Substitutions in a nanobody directed at a bacterial response regulatory domain

Target, a bacterial response regulatory domain-containing protein (possibly a single domain of it): MEKILAIDDEEDILNLIRDILSAEGFEVETSLSAEYGITLLERYSPDLILLDLMLPGMDGWEFLRIIKSDDRFKDVPVILLTCRGELRDKVLGLESGAADYITKPFTPDGLIQRIRTLLKEKEDGQNR

Starting binder, a nanobody (VHH) of 112 residues: EVQLVESGGGLVQAGGSLRLSCVASGISSDLDNMAWYRQPPGNERDWVATITDLGAYYADSVKGRFTVSRDNAKNTLYLQMNSLEPEDTATYYCWDIDRRIWGQGTLVTVSS

Backbone model:
């Protein structure tokens, strides 16, 4: 059972993500903050992280930097959640380390497809 | 029942140092996942540093100047602040991440 960590400060978004992904057979942990998300990593080893960029306190960019600089977690793929199209420019034009992005609002099929694609790529190795 | 009380704030010249303390009372549990935040005058509360069993993490604005640590024998969280700048002027709060409890805050004023 593949494990997902979702971080977003909107409880309704986390509930939606949990409902969608649990129905697809994923184990899902959620966090309303990046700080608490870090504490979950002490005992939860996600195969993929869904990360909202616009978080109060420790924001999503700070969380991403922390994860990608830590040998224990740097290989965990991260999908960024955003409300604006500018996300693509940030991911492509910056050395951010994110694997992909999803614009809110998202469809259930869109979310599932992006996750399954990245998890399959991780399993098969990065061969183009 | 659980209370967090910060201390060690005060007036300091730019380039100076202060050590803030946050003492936890009301339970016998060790401190675990803790953070420091600060609220500059007239602004929102900003993240400063977090300490967990995985490590210590810092906002870019304080990295290299501030060090967070904890002493569970004393139920105390510390923030060592070096090379202080006027922009560090704020009320500093400790935050217990797991219990979701704020301290009362301690004022740090850095004069130029």
């Amino acid at each position: 059972m593949e494990k997902i960590l979702a971080i977003d400060d909107e409880e309704d978004i986390l509930n939606l993500i949990r409902d969608i992904l649990s129905a697809e057979g994923f184990e899902v942990e959620t966090s309303l903050s990046a700080e608490y998300g870090i504490t979950l990593l002490e005992r939860y080893s996600p195969d993929l992280i869904l990360l909202d960029l616009m978080l109060p306190g420790m924001d999503g960019w700070e969380f991403l930097r922390i994860i990608k600089s830590d040998d224990r977690f740097k290989d965990v793929p991260v999908i960024l959640l955003t409300c604006r199209g500018e996300l693509r420019d940030k991911v492509l034009g910056l050395e951010s380390g994110a694997a992909d992005y999803i614009t809110k609002p998202f469809t259930p099929d869109g979310l599932i497809q992006r996750i399954r694609t990245l998890l399959k790529e991780k399993e098969d190795g990065q061969n183009r | 029942e659980v209370q967090l009380v910060e201390s060690g704030g005060g007036l300091v010249q730019a380039g100076g140092s202060l050590r803030l303390s946050c003492v936890a009372s009301g339970i016998s549990s060790d401190l675990d996942n803790m953070a420091w935040y600060r609220q500059p005058p007239g602004n929102e509360r900003d993240w400063v540093a977090t300490i967990t069993d995985l490590g210590a993490y810092y906002a870019d604005s304080v990295k290299g100047r501030f060090t967070v640590s904890r002493d569970n024998a004393k139920n105390t969280l510390y923030l060592q602040m070096n090379s202080l700048e006027p922009e560090d002027t704020a009320t500093y709060y400790c935050w217990d991440i797991d219990r979701r409890i704020w301290g009362q805050g301690t004022l740090v004023t850095v004069s130029s």

The site comprised the target's helical residues E35, Y36, I38, T39, L41, E42, E62 and I66, together with S33, G57, M58, R72 and F73 in loops. It mixed nonpolar side chains with several acidic ones. Residues are numbered sequentially along each chain, without an antibody numbering scheme. All complexes were modeled, and every outcome is a prediction from those models rather than a measurement.

In the starting complex, the binder's CDR2 laid L54 against target L41, E42, R72 and F73, and Y57 against target I38 and I66. N33 in CDR1 met target T39, while I97 in CDR3 met target E35, Y36 and T39. From the framework, Y37 hydrogen-bonded to target E35, and W47 rested on target G57, M58 and E62. Each variant was built on, and compared with, the best design so far, called the incumbent.

1. When D30N and Y57F were introduced into the binder, predicted binding improved. Position 30, in CDR1, had no lasting contact with the target as either residue. In CDR2, F57 lay against target I38 and I66 just as the tyrosine had. Dropping a hydroxyl may have suited these nonpolar neighbors, and dropping a negative charge may have suited an acidic site, but the contacts did not single out either change. This variant became the incumbent.

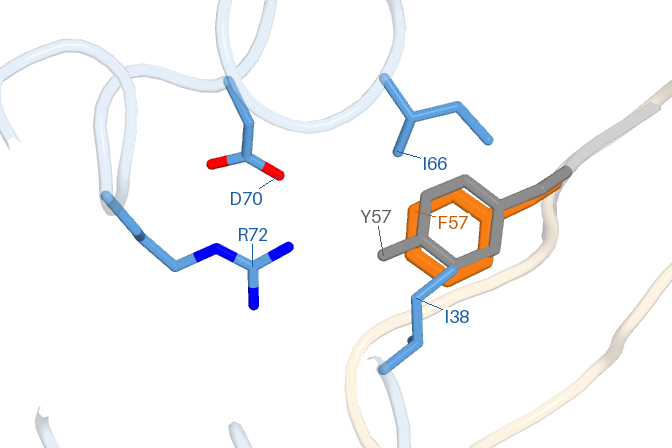
Y57F beside target I38, I66, D70 and R72, with the old side chain in gray, the new one in orange and target residues in blue. Dashes in these pictures mark polar contacts in a single prediction; only those that persist from model to model count as bonds in the text.

2. For D53Y with F57L, the predicted affinity was severely compromised. The variant could not be placed reliably on the target, so its contacts were unknown. In the incumbent, D53 of CDR2 made a backbone hydrogen bond to target E42, and F57 covered target I38 and I66. A large ring at 53 may have crowded the loop, or leucine may have covered the isoleucines less well. Neither substitution was kept.

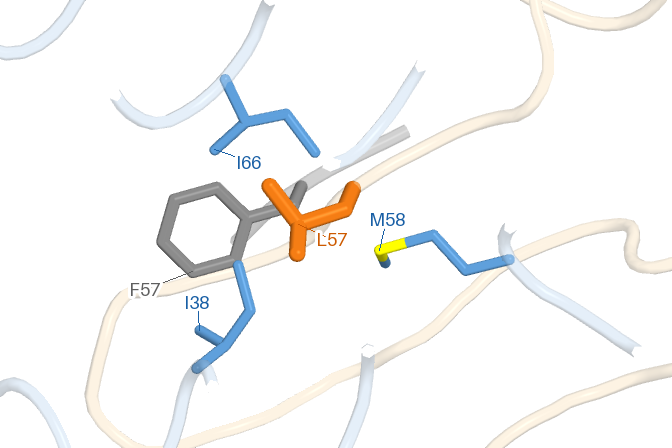
F57L shown with target I38, M58 and I66.

3. Following L54M and I97V, computed affinity decreased sharply relative to the incumbent, and no dependable binding orientation emerged. Binder L54 had nestled among target I38, L41, E42, R72 and F73, and binder I97 had lain against target E35, Y36 and T39. Both substitutions preserved nonpolar character, but methionine is unbranched and flexible, and valine is shorter than isoleucine. Shape therefore seemed to matter at one or both positions.

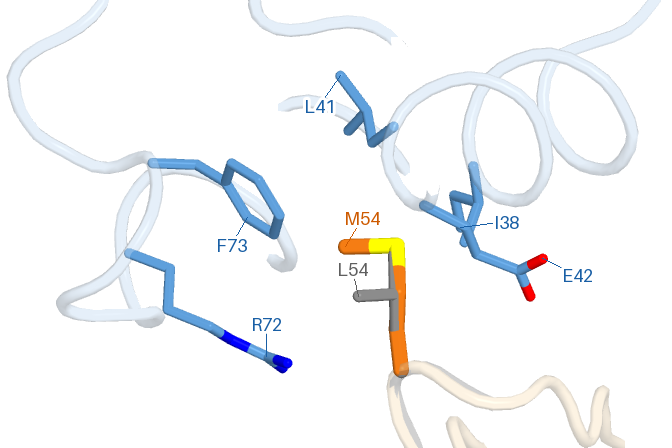
L54M among target I38, L41, E42, R72 and F73, with the variant laid onto the incumbent's pose.

4. With the binder carrying D53F and L54N, its affinity was expected to fall steeply. The model again settled on no trustworthy complex. Asparagine is close to leucine in size, but its polar amide would be a poor partner for target I38, L41 and F73. Phenylalanine also added bulk where the binder's backbone had bonded to target E42. Either could have accounted for the loss.

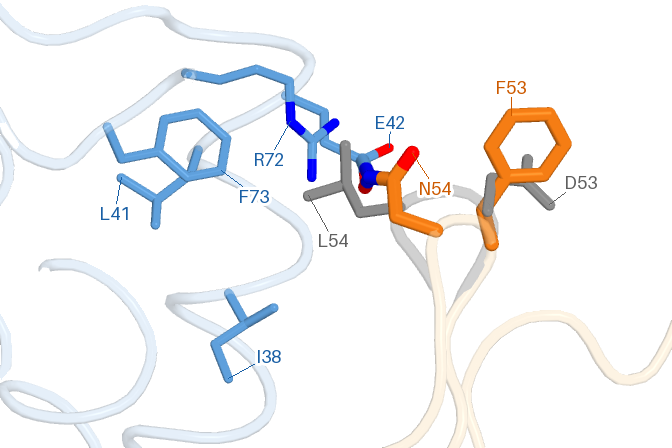
L54N and D53F shown with target I38, L41, E42, R72 and F73.

5. With N33Q and L54Y in place, the binder was predicted to bind far worse, and its position on the target was uncertain. Glutamine lengthened the CDR1 side chain that had rested on target T39, while tyrosine put a long, rigid ring where leucine had fitted. Crowding at either position was a reasonable inference, and the incumbent stood.

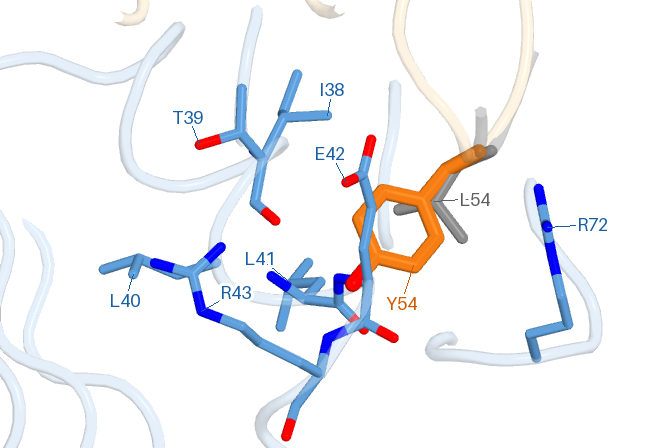
L54Y near target I38, T39, L41, E42 and R72, with the variant laid onto the incumbent's pose.

6. The computed effect of T52R and L54F on binding was unfavorable. The binder docked in a different orientation. T52 of CDR2 had only grazed target I38, T39 and E42, whereas R52 lay against target E35 and formed a salt bridge with it. F54 left the leucine's pocket for target E35, Y36 and T39. The new charge pair apparently did not repay the loss of the original fit, and the variant was set aside.

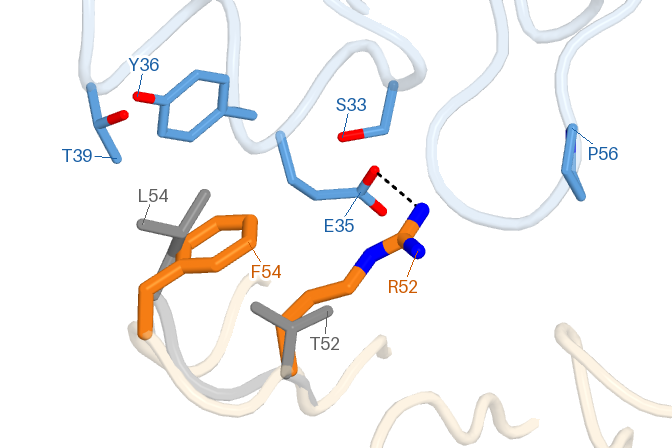
L54F and T52R near target S33, E35, Y36, T39 and P56, with the earlier binder laid onto the new pose.

7. When T52R was introduced together with L54R, predicted binding weakened greatly, and no credible complex was found. Two arginines might seem suited to a surface rich in glutamate, but binder position 54 had faced a largely nonpolar pocket that included the positively charged target R72. Since this variant differed from the preceding one only at 54, arginine appeared even less acceptable there than phenylalanine.

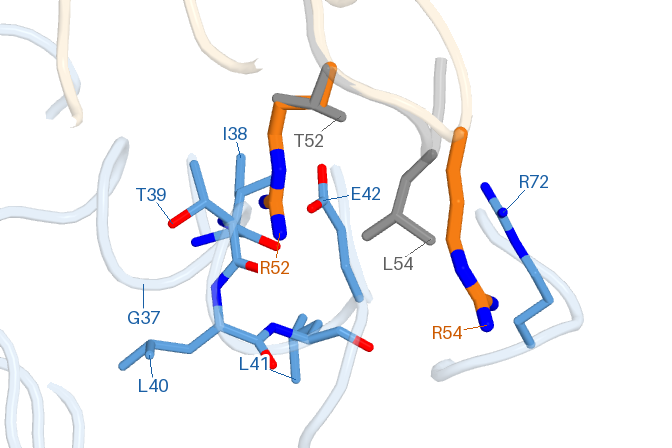
L54R and T52R near target I38, T39, L41, E42 and R72, with the variant laid onto the incumbent's pose.

8. For D53Y with L54P, the modeled affinity was heavily compromised, and the docking was too uncertain to interpret. Proline lacks a backbone NH and restricts the chain's conformation. It may have distorted a stretch of CDR2 whose backbone had hydrogen-bonded to target E42 and R72. Tyrosine at 53 was an equally possible cause, and neither was retained.

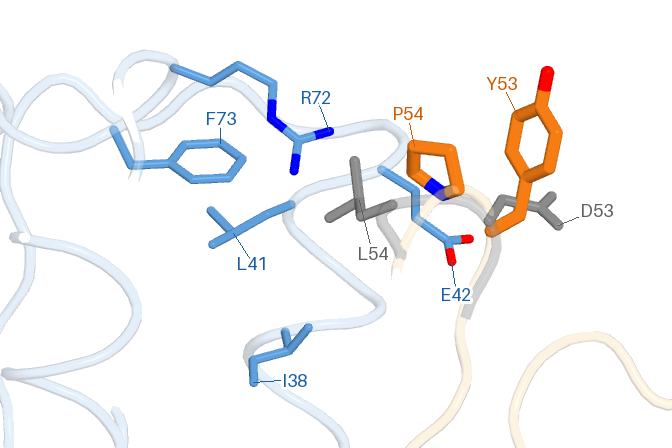
L54P and D53Y near target I38, L41, E42, R72 and F73, with the variant laid onto the incumbent's pose.

9. Following A56T and D98V, predicted affinity increased over that of the incumbent. Position 56 in CDR2 made no persistent contact before or after. In CDR3, D98 had merely brushed target Y36 and T39, whereas V98 sat against T39, plausibly because a small nonpolar group suited that surface better than a carboxylate. Elsewhere, binder Y37 gained side-chain contact with target E35, T50 hydrogen-bonded to the same glutamate, and T52 settled against target I38, although L54 lost its packing against target R72. The credit could not be divided, and both substitutions were carried forward.

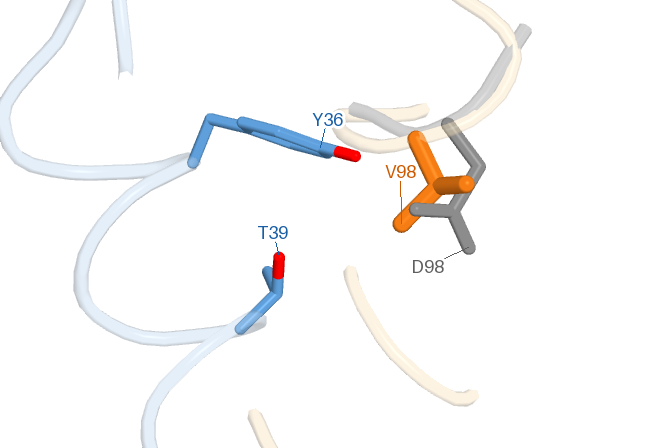
D98V beside target Y36 and T39.

10. With the binder carrying F57Y and Y58H, its affinity was expected to hold about steady. The restored tyrosine met target I38 and I66 as phenylalanine had. Its CDR2 neighbor Y58 had no stable contact in the incumbent, and H58 only skimmed target E62. Binder L54 regained contact with target R72. Either aromatic ring thus seemed workable at 57, although offsetting effects could not be excluded. The incumbent was retained.

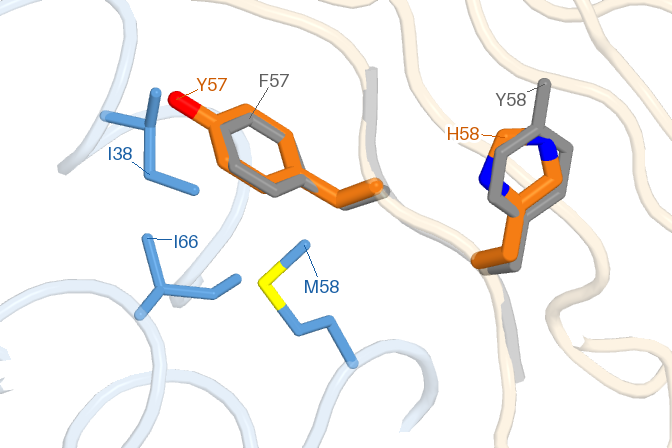
F57Y and Y58H shown with target I38, M58 and I66.

11. With N33S alone in place, the binder was predicted to bind worse. Serine kept the contact with target T39 and added a hydrogen bond to it, but binder V98 lost its hold on the same threonine. The exchange may have been a poor one in this setting: a new hydrogen bond at an exposed site often yields little, because it replaces bonds to water. The incumbent kept its asparagine.

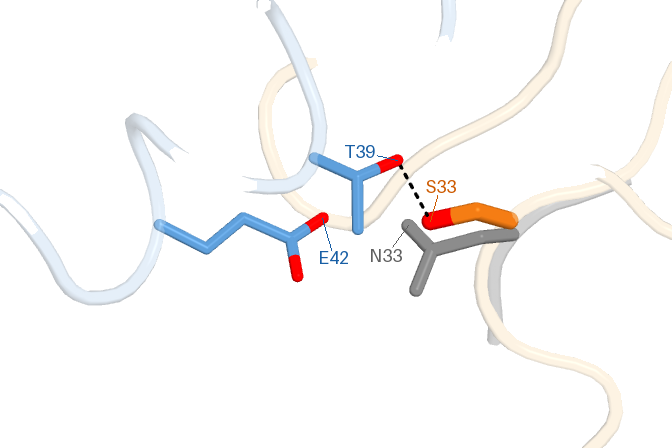
N33S beside target T39 and E42.

12. The computed effect of N33I and F57R was strongly unfavorable, and the variant had no well-defined place on the target. Isoleucine put a branched, nonpolar group where asparagine had met target T39. Arginine replaced the ring that had covered target I38 and I66 with a flexible, charged chain. That looked like the clearer chemical mismatch, but the two changes were not separated.

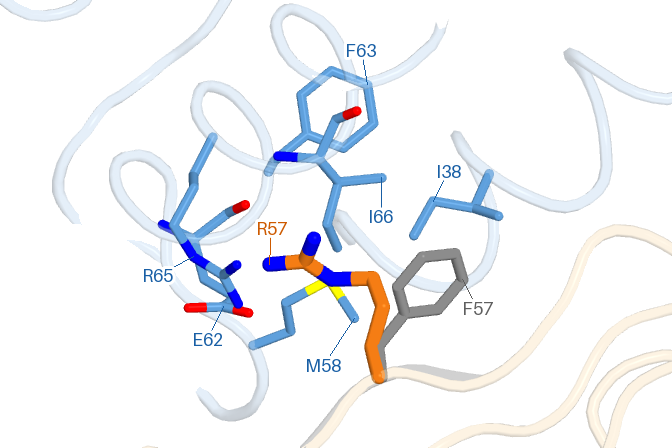
F57R near target I38, M58, E62, R65 and I66, with the variant laid onto the incumbent's pose.

13. When A35N and D53H were introduced, predicted binding weakened greatly. Binder position 35, in CDR1, made only glancing contact with target E35 as either residue. H53 kept the backbone hydrogen bond and side-chain contact with target E42, and removed the aspartate's repulsion. Yet binder Y37 lost its packing against target E35, T50 lost its hydrogen bond there, and L54 drew away from target E42. A new contact between binder F57 and target M58 did not compensate. One or both larger side chains may have disturbed the seating, and the pair was discarded.

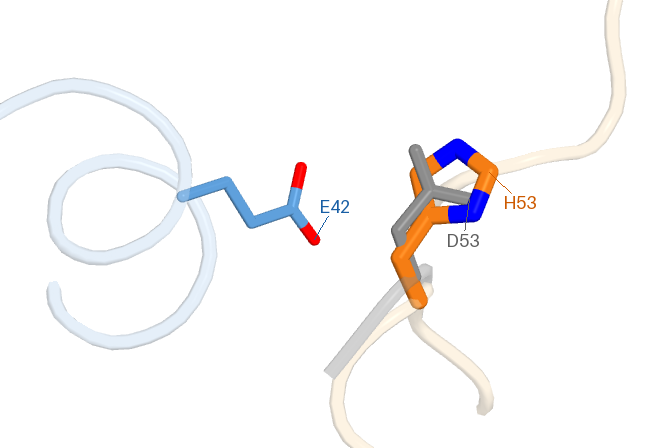
D53H beside target E42.

14. For N33S with D53G, the predicted affinity was improved. As in variant 11, binder S33 hydrogen-bonded to target T39 while V98 lost contact with it. G53 preserved the backbone hydrogen bond to target E42 and removed the neighboring negative charge without adding bulk. Because N33S alone had been unfavorable on the same incumbent, D53G made the difference, although whether it needed the serine was untested. Relief of repulsion, perhaps with extra backbone freedom, was the likely reason. Both substitutions entered the incumbent.

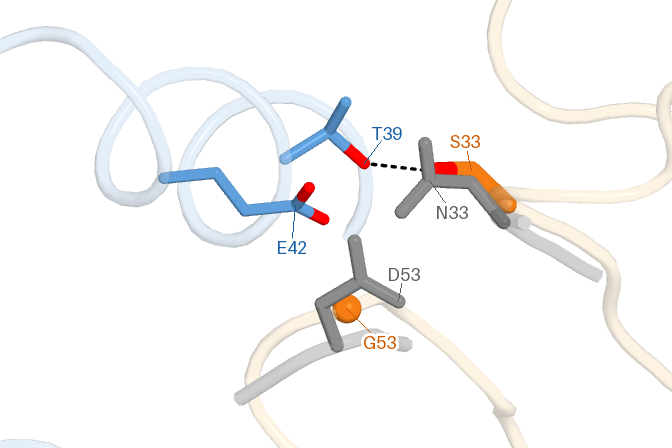
N33S and D53G beside target T39 and E42.

15. Following T50V and I97M, computed affinity decreased sharply against the new incumbent. Valine resembles threonine in shape but lacks its hydroxyl, so position 50 in CDR2 still touched target E35 without hydrogen-bonding to it. M97 kept target E35 and Y36 and also reached T39. Despite some new contacts, binder S33 lost its hydrogen bond to target T39, Y37 lost its packing against target E35 and G57, and D32 came near the like-charged target E42. These scattered changes suggested a less favorable seating, and neither substitution was kept.

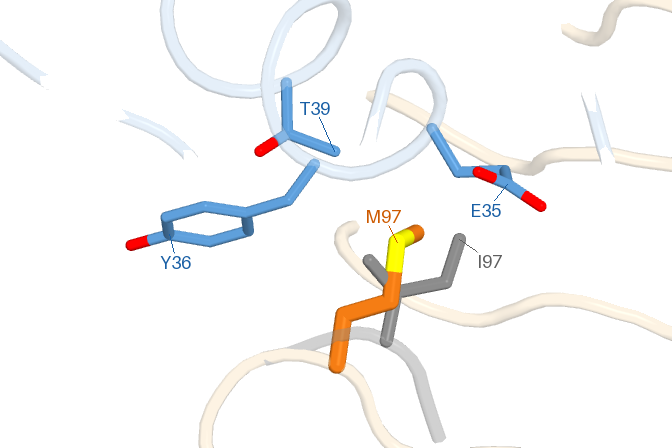
I97M beside target E35, Y36 and T39.

16. With the binder carrying only T52A, its affinity was expected to fall steeply. Threonine had rested against target I38, whereas alanine made only faint contact with I38 and E42. Binder Y37 also lost its packing against target E35 and G57, T50 lost its hydrogen bond to target E35, and D32 approached target E42. This single substitution suggested that the short, branched side chain at 52 helped position the wider interface. Threonine stayed.

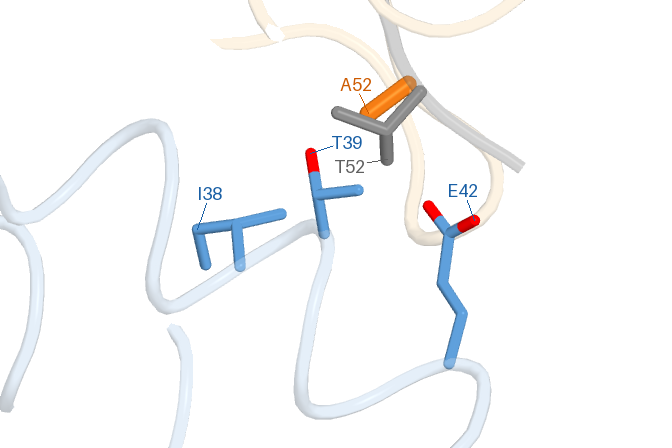
T52A beside target I38, T39 and E42.

17. With L54G and R100V in place, the binder was predicted to bind far worse. G54 made backbone hydrogen bonds to target E42 and R72, but had no side chain to fill the space among target I38, L41 and F73. Binder T52 shifted from target I38 to E42, and S33 and T50 also lost interactions. In CDR3, R100 had only grazed target L32, and V100 had no regular contact. The vacated pocket was the likelier cause, though it was not isolated.

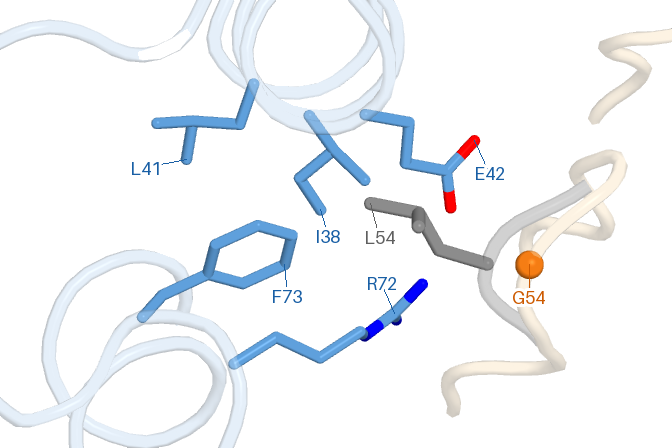
L54G among target I38, L41, E42, R72 and F73.

18. The computed effect of R100D on binding was favorable. Arginine's marginal contact with target L32 disappeared, and aspartate made no consistent contact of its own. Around target E35, binder T50 traded its hydrogen bond for close packing, W95 came into contact, and Y37 lost its packing. An indirect adjustment of CDR3 was possible, but the contacts did not explain the gain. The substitution was carried forward.

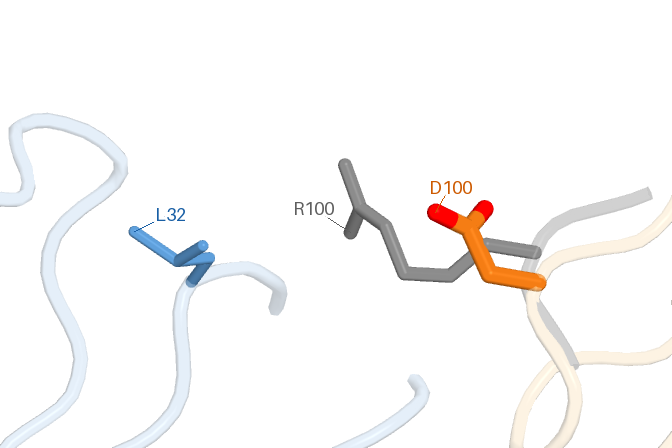
R100D shown with target L32.

Variant 18 was the best design overall, with a confidently modeled interface and far better predicted binding than the start. It carried D30N, N33S, D53G, A56T, Y57F, D98V and R100D.

Final binder: EVQLVESGGGLVQAGGSLRLSCVASGISSNLDSMAWYRQPPGNERDWVATITGLGTFYADSVKGRFTVSRDNAKNTLYLQMNSLEPEDTATYYCWDIVRDIWGQGTLVTVSS

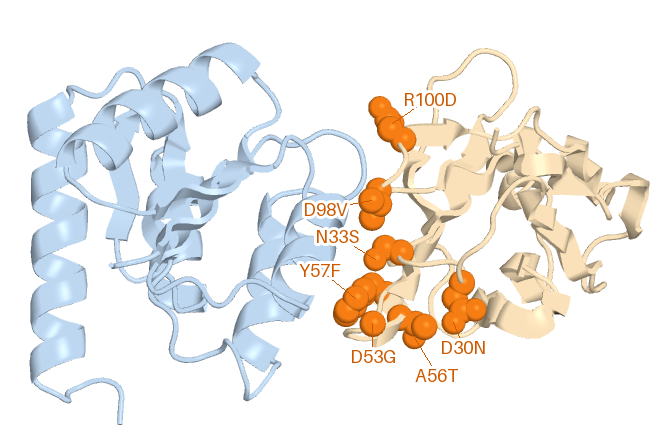
The whole final complex, with the target in pale blue, the binder in pale orange and the side chains that differ from the start as orange spheres.

Taken together, the predictions favored a close-fitting CDR2 on the target's nonpolar surface. They favored leucine at binder position 54, against target I38, L41, E42 and F73; every replacement fared worse, though each came with a second substitution. They also favored threonine at 52 against target I38, and an aromatic ring at 57 over target I38 and I66. At 53, glycine kept the backbone bond to target E42 without charge or bulk, and in its company serine at 33 hydrogen-bonded to target T39 and E42.

Around this core, the preferred design placed binder I97 and V98 against target Y36, and surrounded target E35 with binder T50, W95, I97 and the hydrogen-bonding Y37. Framework W47 covered target G57, M58 and E62. Positions 30, 56 and 100 made no lasting contact, although aspartate was preferred to arginine at 100. The predictions argued against rings at 53, against shrinking or greatly enlarging 52, and against placing arginine at 54 or 57 merely because the site is acidic. An added hydrogen bond or salt bridge was no assurance of better predicted binding when the existing fit was disturbed.